Interviewer: The target is a ubiquitin-like protease family profile domain-containing protein from Solanum commersonii: MNSKAKNAMKSRLEVNLYKPLDVEKREIFSVFISKKEEERKMYLNGRFNYQDLVSMTDPYFLFECKHVDEISSLMRKRQIWYPKHYDQTDLILDLNFYNTLYDQYNNLREKSLVDGAPPMHEALTSFEMDGDILKYCKGEIPYPYGRKWNGAKRIYTVMNIKNTHFIALKFLMEKGLIQVYDCNIHMCDEPTFLTLIQSILKLWPKLLKQSGMFNHLSEFFLNDAWSYERLKNVPSNNSRATCGPYACVFIDHLLTETDMSCFNDNEVDNFRMKYDVVVLEKELIP

The starting design is a 64-residue minibinder: MEEIFEKFEGRLSEEFFEEFKEVYKNYGNKKEYVIDFLIHKLRQTDDEEFADNLIELIEYFKEQ

This is the structural model for those sequences.
């Protein structure tokens, strides 16, 4: 028995992410698309219309940020509902986390380019995090199912590169390392990626320090010693339409500690259907 | 938390309480999430005595 199989055995019910939806679950979708009255309804407190849900199963449909965020919220709900099956030191954020850091970083950079302004490194030294981003650490966001960050060992988020490409980030708190799971690493060259990740690399340690929840970590990780690695041995896509599903599937495998090496475009349609059904049911089962 | 354990210990399974402790530890300041977990457990059981105790716990927690 290999080490991955041994890890899957120690605390798992039969966690198999590739298990086909049973007939009952497939029928939920079939009933949904067959009823005309569903076409006029709004779902999830007005955030989704009928087409937003039907399109998820289209292999050429590009997931929108709201699809990714809804799936992420269901992963947070699953963690609450199944505390024996999901490591409670895992934390799952939303897409707005990166966007907020990116905006704050760029605003600071733009101010530093004005004649007579302090250079960027001095501006960063005195920078204080916006109270809105501190709400993440307190568990006030993401809504729903945000929680306090104290005790977190791994933090996950999806990052939307230039509003065109979804990737998954895994923050390893005790290593000061960000692992990047990207189904198409060639969409963004290394110099461009380094520019985009500066917002995290420069502001993330300040957030951790200002939160007061991570004083047990090495001083280096509170003072700008975080690094990243863009993993090259993760599943890659062939279709540009699949990066949303891929990012969600990466996080799902990481949370369930299952082997992702066999995931590919042939499996994406099954996961599109799975995610659509769980969004309709508001329930993600291990 | 200690008060909840004293009132309901012995009336709900030890397995349930281990799960509840984790949920309460992580989300106890967000009673809607704790209640959502309790309702989820209520939907899963066919044991009427356990269900009655869960309903009482939900009502007790709503009053916090």
């Amino acid at each position: 028995m290999n080490s991955k199989a041994k890890n899957a055995m120690k605390s798992r019910l039969e966690v198999n992410l590739y298990k086909p939806l049973d007939v009952e679950k497939r029928e939920i979708f079939s009933v949904f698309i067959s009823k005309k009255e569903e076409e006029r309804k709004m779902y999830l407190n007005g955030r989704f219309n009928y087409q937003d849900l039907v399109s998820m199963t289209d292999p050429y449909f590009l997931f929108e940020c709201k699809h990714v965020d809804e799936i992420s919220s269901l992963m947070r709900k699953r963690q609450i509902w199944y505390p024996k099956h999901y490591d409670q030191t895992d934390l799952i954020l939303d897409l707005n986390f990166y966007n907020t850091l990116y905006d704050q970083y760029n605003n600071l950079r733009e101010k530093s380019l004005v004649d007579g302004a302090p250079p960027m490194h001095e501006a960063l030294t005195s920078f204080e995090m916006d109270g809105d981003i501190l709400k993440y650490c307190k568990g006030e966001i993401p809504y729903p199912y945000g929680r306090k960050w104290n005790g977190a060992k791994r933090i996950y988020t999806v990052m939307n590169i230039k509003n065109t490409h979804f990737i998954a980030l895994k923050f390893l708190m005790e290593k000061g390392l960000i692992q990047v799971y990207d189904c198409n690493i060639h969409m963004c060259d290394e110099p461009t990626f380094l520019t985009l990740i500066q917002s995290i690399l420069k502001l993330w340690p300040k957030l951790l320090k200002q939160s007061g929840m991570f004083n047990h970590l090495s001083e280096f990780f509170l003072n700008d010693a975080w690094s990243y690695e863009r993993l090259k041995n993760v599943p890659s896509n062939n279709s540009r339409a699949t990066c949303g599903p891929y990012a969600c599937v990466f996080i799902d495998h990481l949370l369930t500690e299952t082997d992702m090496s066999c995931f590919n475009d042939n499996e994406v349609d099954n996961f599109r259907m799975k995610y659509d059904v769980v969004v309709l049911e508001k329930e993600l089962i291990p | 938390m200690e008060e909840i354990f004293e009132k309901f210990e012995g009336r709900l399974s030890e397995e349930f309480f281990e799960e509840f402790k984790e949920v309460y530890k992580n989300y106890g300041n967000k009673k809607e999430y704790v209640i959502d977990f309790l309702i989820h457990k209520l939907r899963q059981t066919d044991d009427e005595e356990f269900a009655d105790n869960l309903i009482e716990l939900i009502e007790y927690f709503k009053e916090q």

Where do they meet?

Designer: Every structure and outcome here is predicted, and none is measured. The site takes in the target's helical I80 and W81, the loop from Y82 to T89, and another loop from G139 to G151. On binder helix 2, E19 and V23 lie against target P83, while N26 and Y27 meet target R147. On binder helix 3, Y33, F37 and H40 between them cover target I80, W81 and Y82.

Interviewer: What does the mutation N26W do to the binder?

Designer: Predicted binding is much stronger, and this variant becomes the working design. The asparagine hydrogen-bonds to target Q88 and R147. Tryptophan gives up those bonds but lies against both residues and reaches target T89 and G151. Its broad ring probably buries enough surface to outweigh the loss.

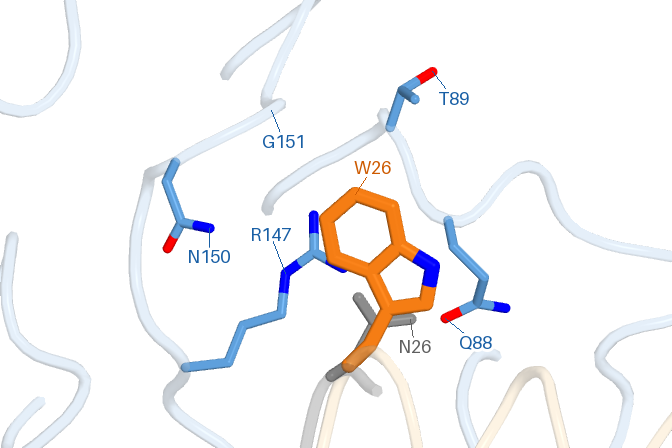
N26W beside target Q88, T89, R147 and G151, with the old side chain gray, the new one orange and target residues blue. In every panel, a dashed line is a polar contact in that particular model; the description keeps to bonds found in a majority of the models.

Interviewer: And Y27Q, next door?

Designer: It scores far below the working design. Tyrosine rests on target I80 and R147, whereas glutamine keeps only I80. Binder V23 picks up contact with I80, but that apparently cannot replace a ring spanning the two parts of the site.

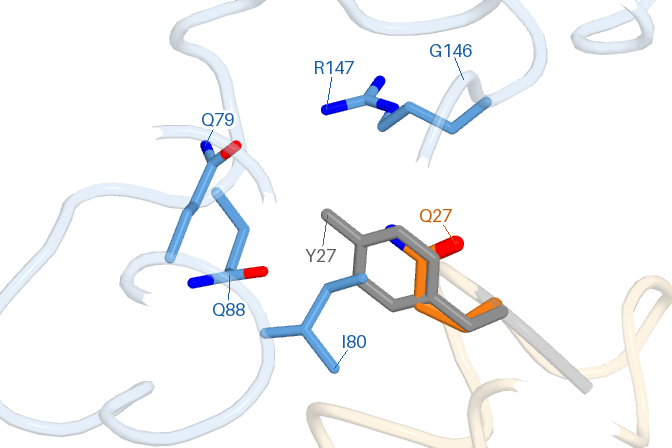
Y27Q with target I80, Q88 and R147.

Interviewer: What about E19A, V23I, Y33A and H40Y together?

Designer: They are predicted to impair binding severely, and the binder has no reliable placement. Alanine cannot reproduce the contacts of binder Y33 with target I80 and Y145, or of binder E19 with target P83 and K84, but no single mutation can be blamed.

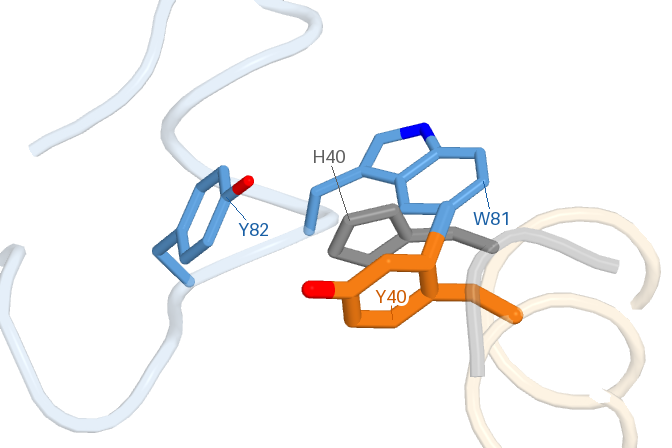
H40Y with target W81 and Y82.

Interviewer: How does W26H compare?

Designer: Predicted binding is much weaker. Histidine touches and hydrogen-bonds to target R147 but loses Q88, T89 and G151. That suggests coverage matters more here than a polar bond.

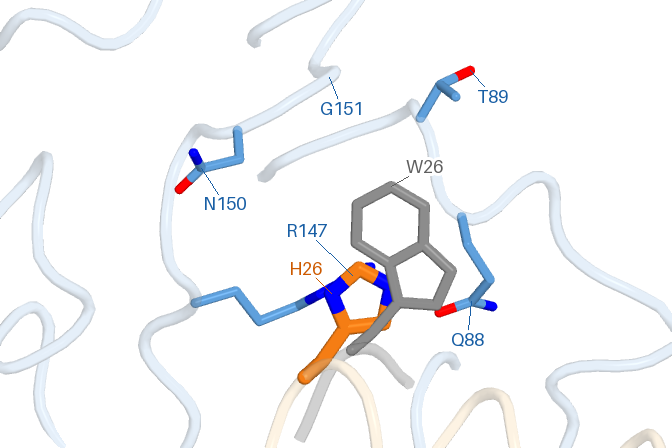
W26H near target Q88, T89, R147 and G151.

Interviewer: What happens with V23W, on helix 2?

Designer: It scores below the working design. Valine touches target P83, and tryptophan adds contact with I80 and a hydrogen bond to its backbone. Binder Y27 and Y33 also gain contacts, but E15 loses target K84, and E22 loses target P83 and Q88. The bulk may lift that stretch of helix away.

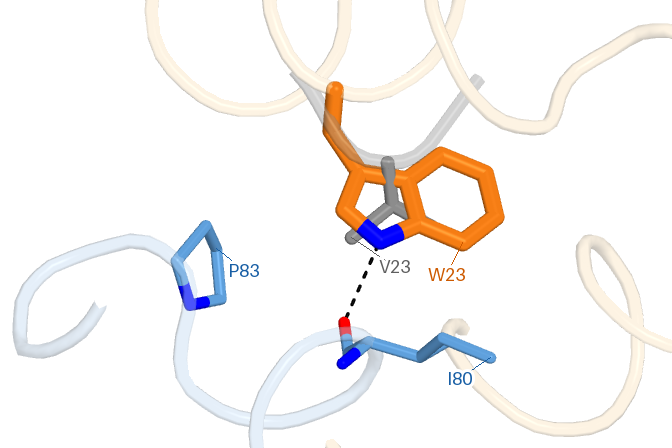
V23W beside target I80 and P83.

Interviewer: And W26T?

Designer: That variant is predicted to bind far more weakly, with no dependable arrangement on the target. A short, branched threonine presumably cannot span the surface from target Q88 to G151 as tryptophan does.

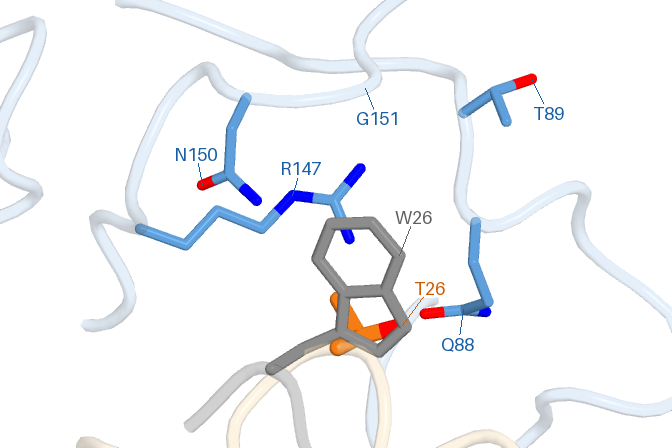
W26T with target Q88, T89, R147 and G151.

Interviewer: What does Y27I do?

Designer: It is predicted to impair binding greatly. Isoleucine still touches target I80 and R147, and only binder E22's contact with target P83 disappears, so the contacts hardly explain the size of the drop. A flat ring may fit better.

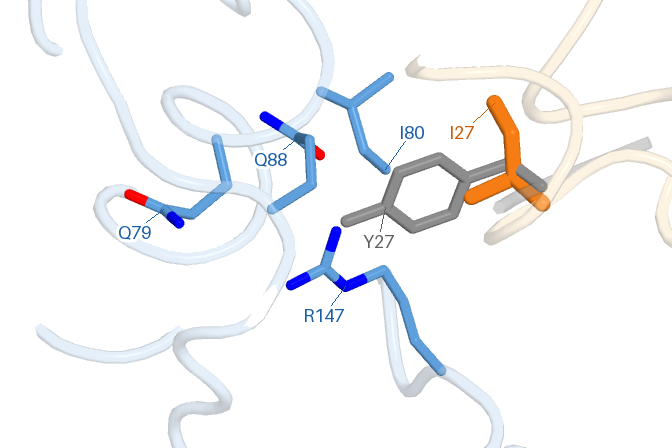
Y27I near target I80, Q88 and R147.

Interviewer: Suppose K7Y, W26N, Y27F and H40F come together.

Designer: The variant scores far below the working design, and its position is uncertain. Binder K7, on helix 1, has no steady target contact to lose. W26N undoes a large gain and is a likely contributor, though the other effects cannot be separated.

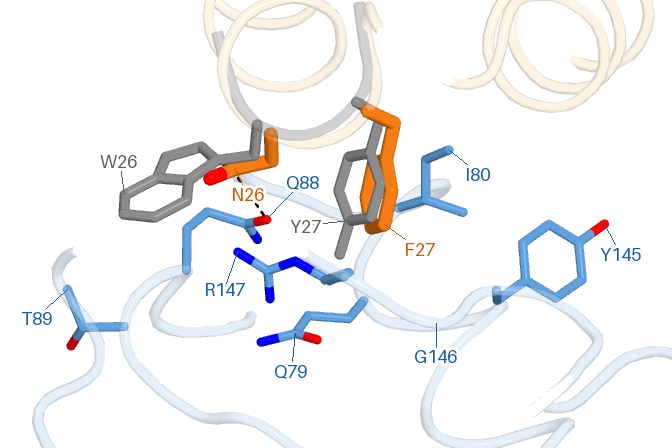
W26N and Y27F with target I80, Q88, T89 and R147.

Interviewer: What of E15R, E19Y, K30Q and Y33F?

Designer: Predicted binding is far weaker, leaving no trustworthy new contacts to read. In the working design, E15 forms a salt bridge with target K84, while K30 and Y33 hydrogen-bond to the target backbone at G139 and Y145. Reversing a charge and disturbing those bonds could each contribute.

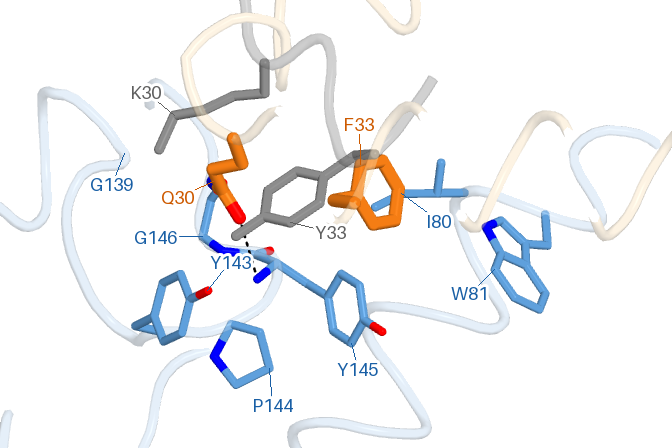
Y33F and K30Q near target I80, G139 and Y145.

Interviewer: And E15M, E32S, Y33W and H40W?

Designer: This set is predicted to bind much more weakly and finds no clear placement. Methionine cannot keep the salt bridge to target K84, and the tryptophans might crowd helix 3 against target I80 and W81. Binder E32 has no steady contact beforehand.

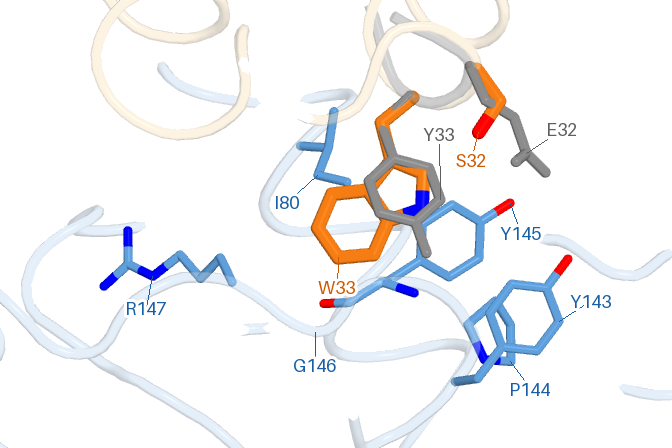
Y33W and E32S, laid onto the earlier design's pose, with target I80, P144 and Y145.

Interviewer: How does E19L fare alone?

Designer: It scores below the working design. Leucine keeps glutamate's contacts with target P83 and K84, but binder E15 no longer lies against K84, nor E22 against P83. A negative charge near the lysine may help seat helix 2.

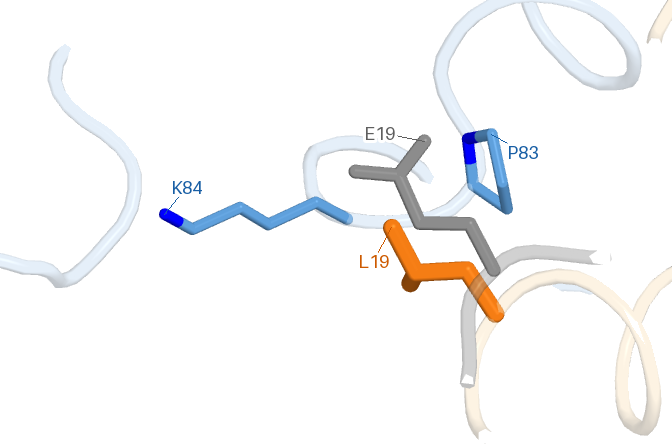
E19L beside target P83 and K84.

Interviewer: What about E15K, E19A, Y27R and F37Y?

Designer: Together they are predicted to impair binding sharply, and the geometry is unresolved. They put positive charges at positions that face target K84 and R147, and add a hydroxyl to a ring that rests on target I80, W81 and P83. Repulsion and poor burial are both plausible.

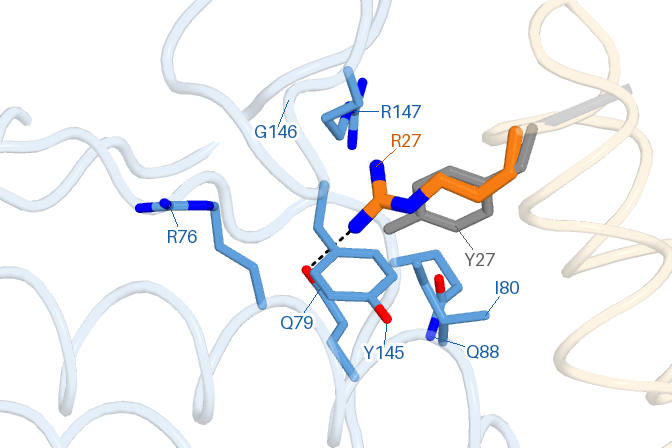
Y27R with target I80, Q88 and R147.

Interviewer: And E19Q, Y33D, D36S and F37H?

Designer: Predicted binding is much weaker, without a credible docking arrangement. The binder rings covering target I80 give way to more polar groups, and binder D36, which hydrogen-bonds to target Y145, is shortened. Lost hydrophobic cover may matter, but nothing isolates it.

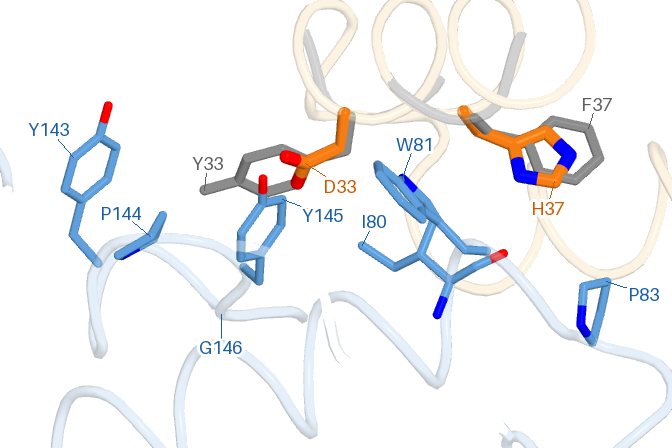
Y33D and F37H, laid onto the earlier design's pose, with target I80, W81, P83 and Y145.

Interviewer: What does N29D do, in the loop after helix 2?

Designer: It is predicted to bind more tightly and joins W26 in the working design. Asparagine only grazes target K148, while aspartate forms a salt bridge with it. The two are nearly the same size, so charge is the likely reason.

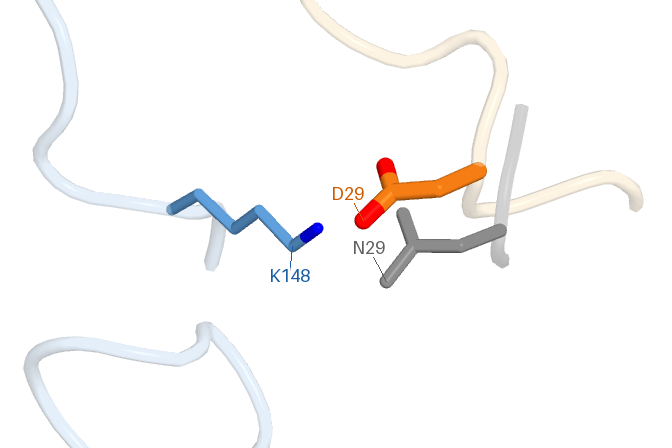
N29D beside target K148.

Interviewer: How about W26Y, Y27N, H40F and D52E?

Designer: That variant scores below the new working design. Binder Y26 keeps target Q88 and T89 but loses R147 and G151. Binder N27 hydrogen-bonds to target Q88 and R147 but leaves I80. The D29 salt bridge also goes, though binder Y33 gains a bond to the backbone of target G146. Binder F40 retains histidine's partners, and position 52, on helix 4, makes no steady contact. The losses around the binder's loop may explain the decline.

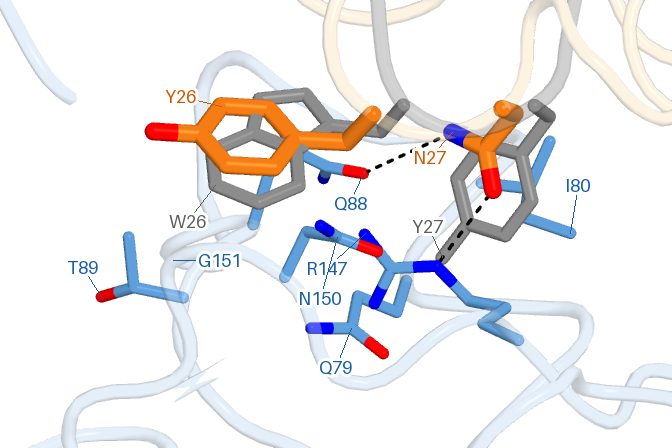
W26Y and Y27N with target I80, Q88, T89 and R147.

Interviewer: And E22I, I35L, H40F and Q64L?

Designer: They are predicted to improve binding, and all enter the working design. Binder I22 lies against target P83 and Q88, and binder F40 against target W81 and Y82, as their predecessors do. Binder E18 takes over a salt bridge to target K84 from E19. Positions 35 and 64 have no steady target contact before or after. More hydrophobic side chains may suit the proline and aromatic rings, but the credit belongs to the group.

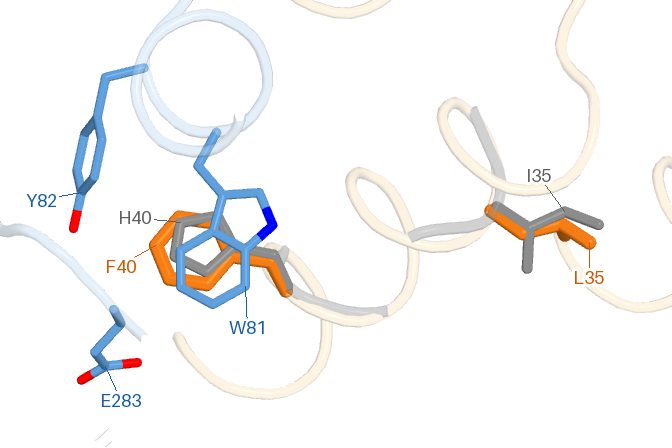
H40F and I35L with target W81, Y82 and E283.

Interviewer: Which design comes out best overall?

Designer: The one carrying E22I, N26W, N29D, I35L, H40F and Q64L, which is predicted to bind far more tightly than the start: MEEIFEKFEGRLSEEFFEEFKIVYKWYGDKKEYVLDFLIFKLRQTDDEEFADNLIELIEYFKEL

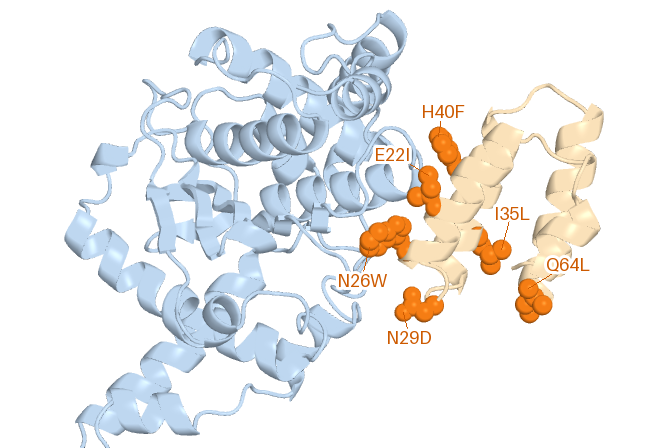
The whole final complex, with the target pale blue, the binder pale orange and side chains that differ from the start as orange spheres.

Interviewer: So what does this target want from a binder?

Designer: The predictions favor an aromatic center edged with complementary charges. The clearest preferences are tryptophan at binder position 26, covering target Q88, T89, R147 and G151, and tyrosine at 27, bridging target I80 and R147. Binder Y33, F37 and F40 cover the target from I80 to P83, with I22 also against P83, though those positions change only in combinations.

At the edges, the predictions favor aspartate at 29 for target K148 and glutamate at 19 near target K84. The modelled complex also pairs binder E18 with target K84 and binder R43 with target E283, while binder K30, Y33 and D36 supply hydrogen bonds. The predictions argue against smaller residues at 26, glutamine or isoleucine at 27, tryptophan at 23 and leucine at 19. Less certainly, they discourage replacing Y33 or F37, or placing positive charge opposite target K84 and R147.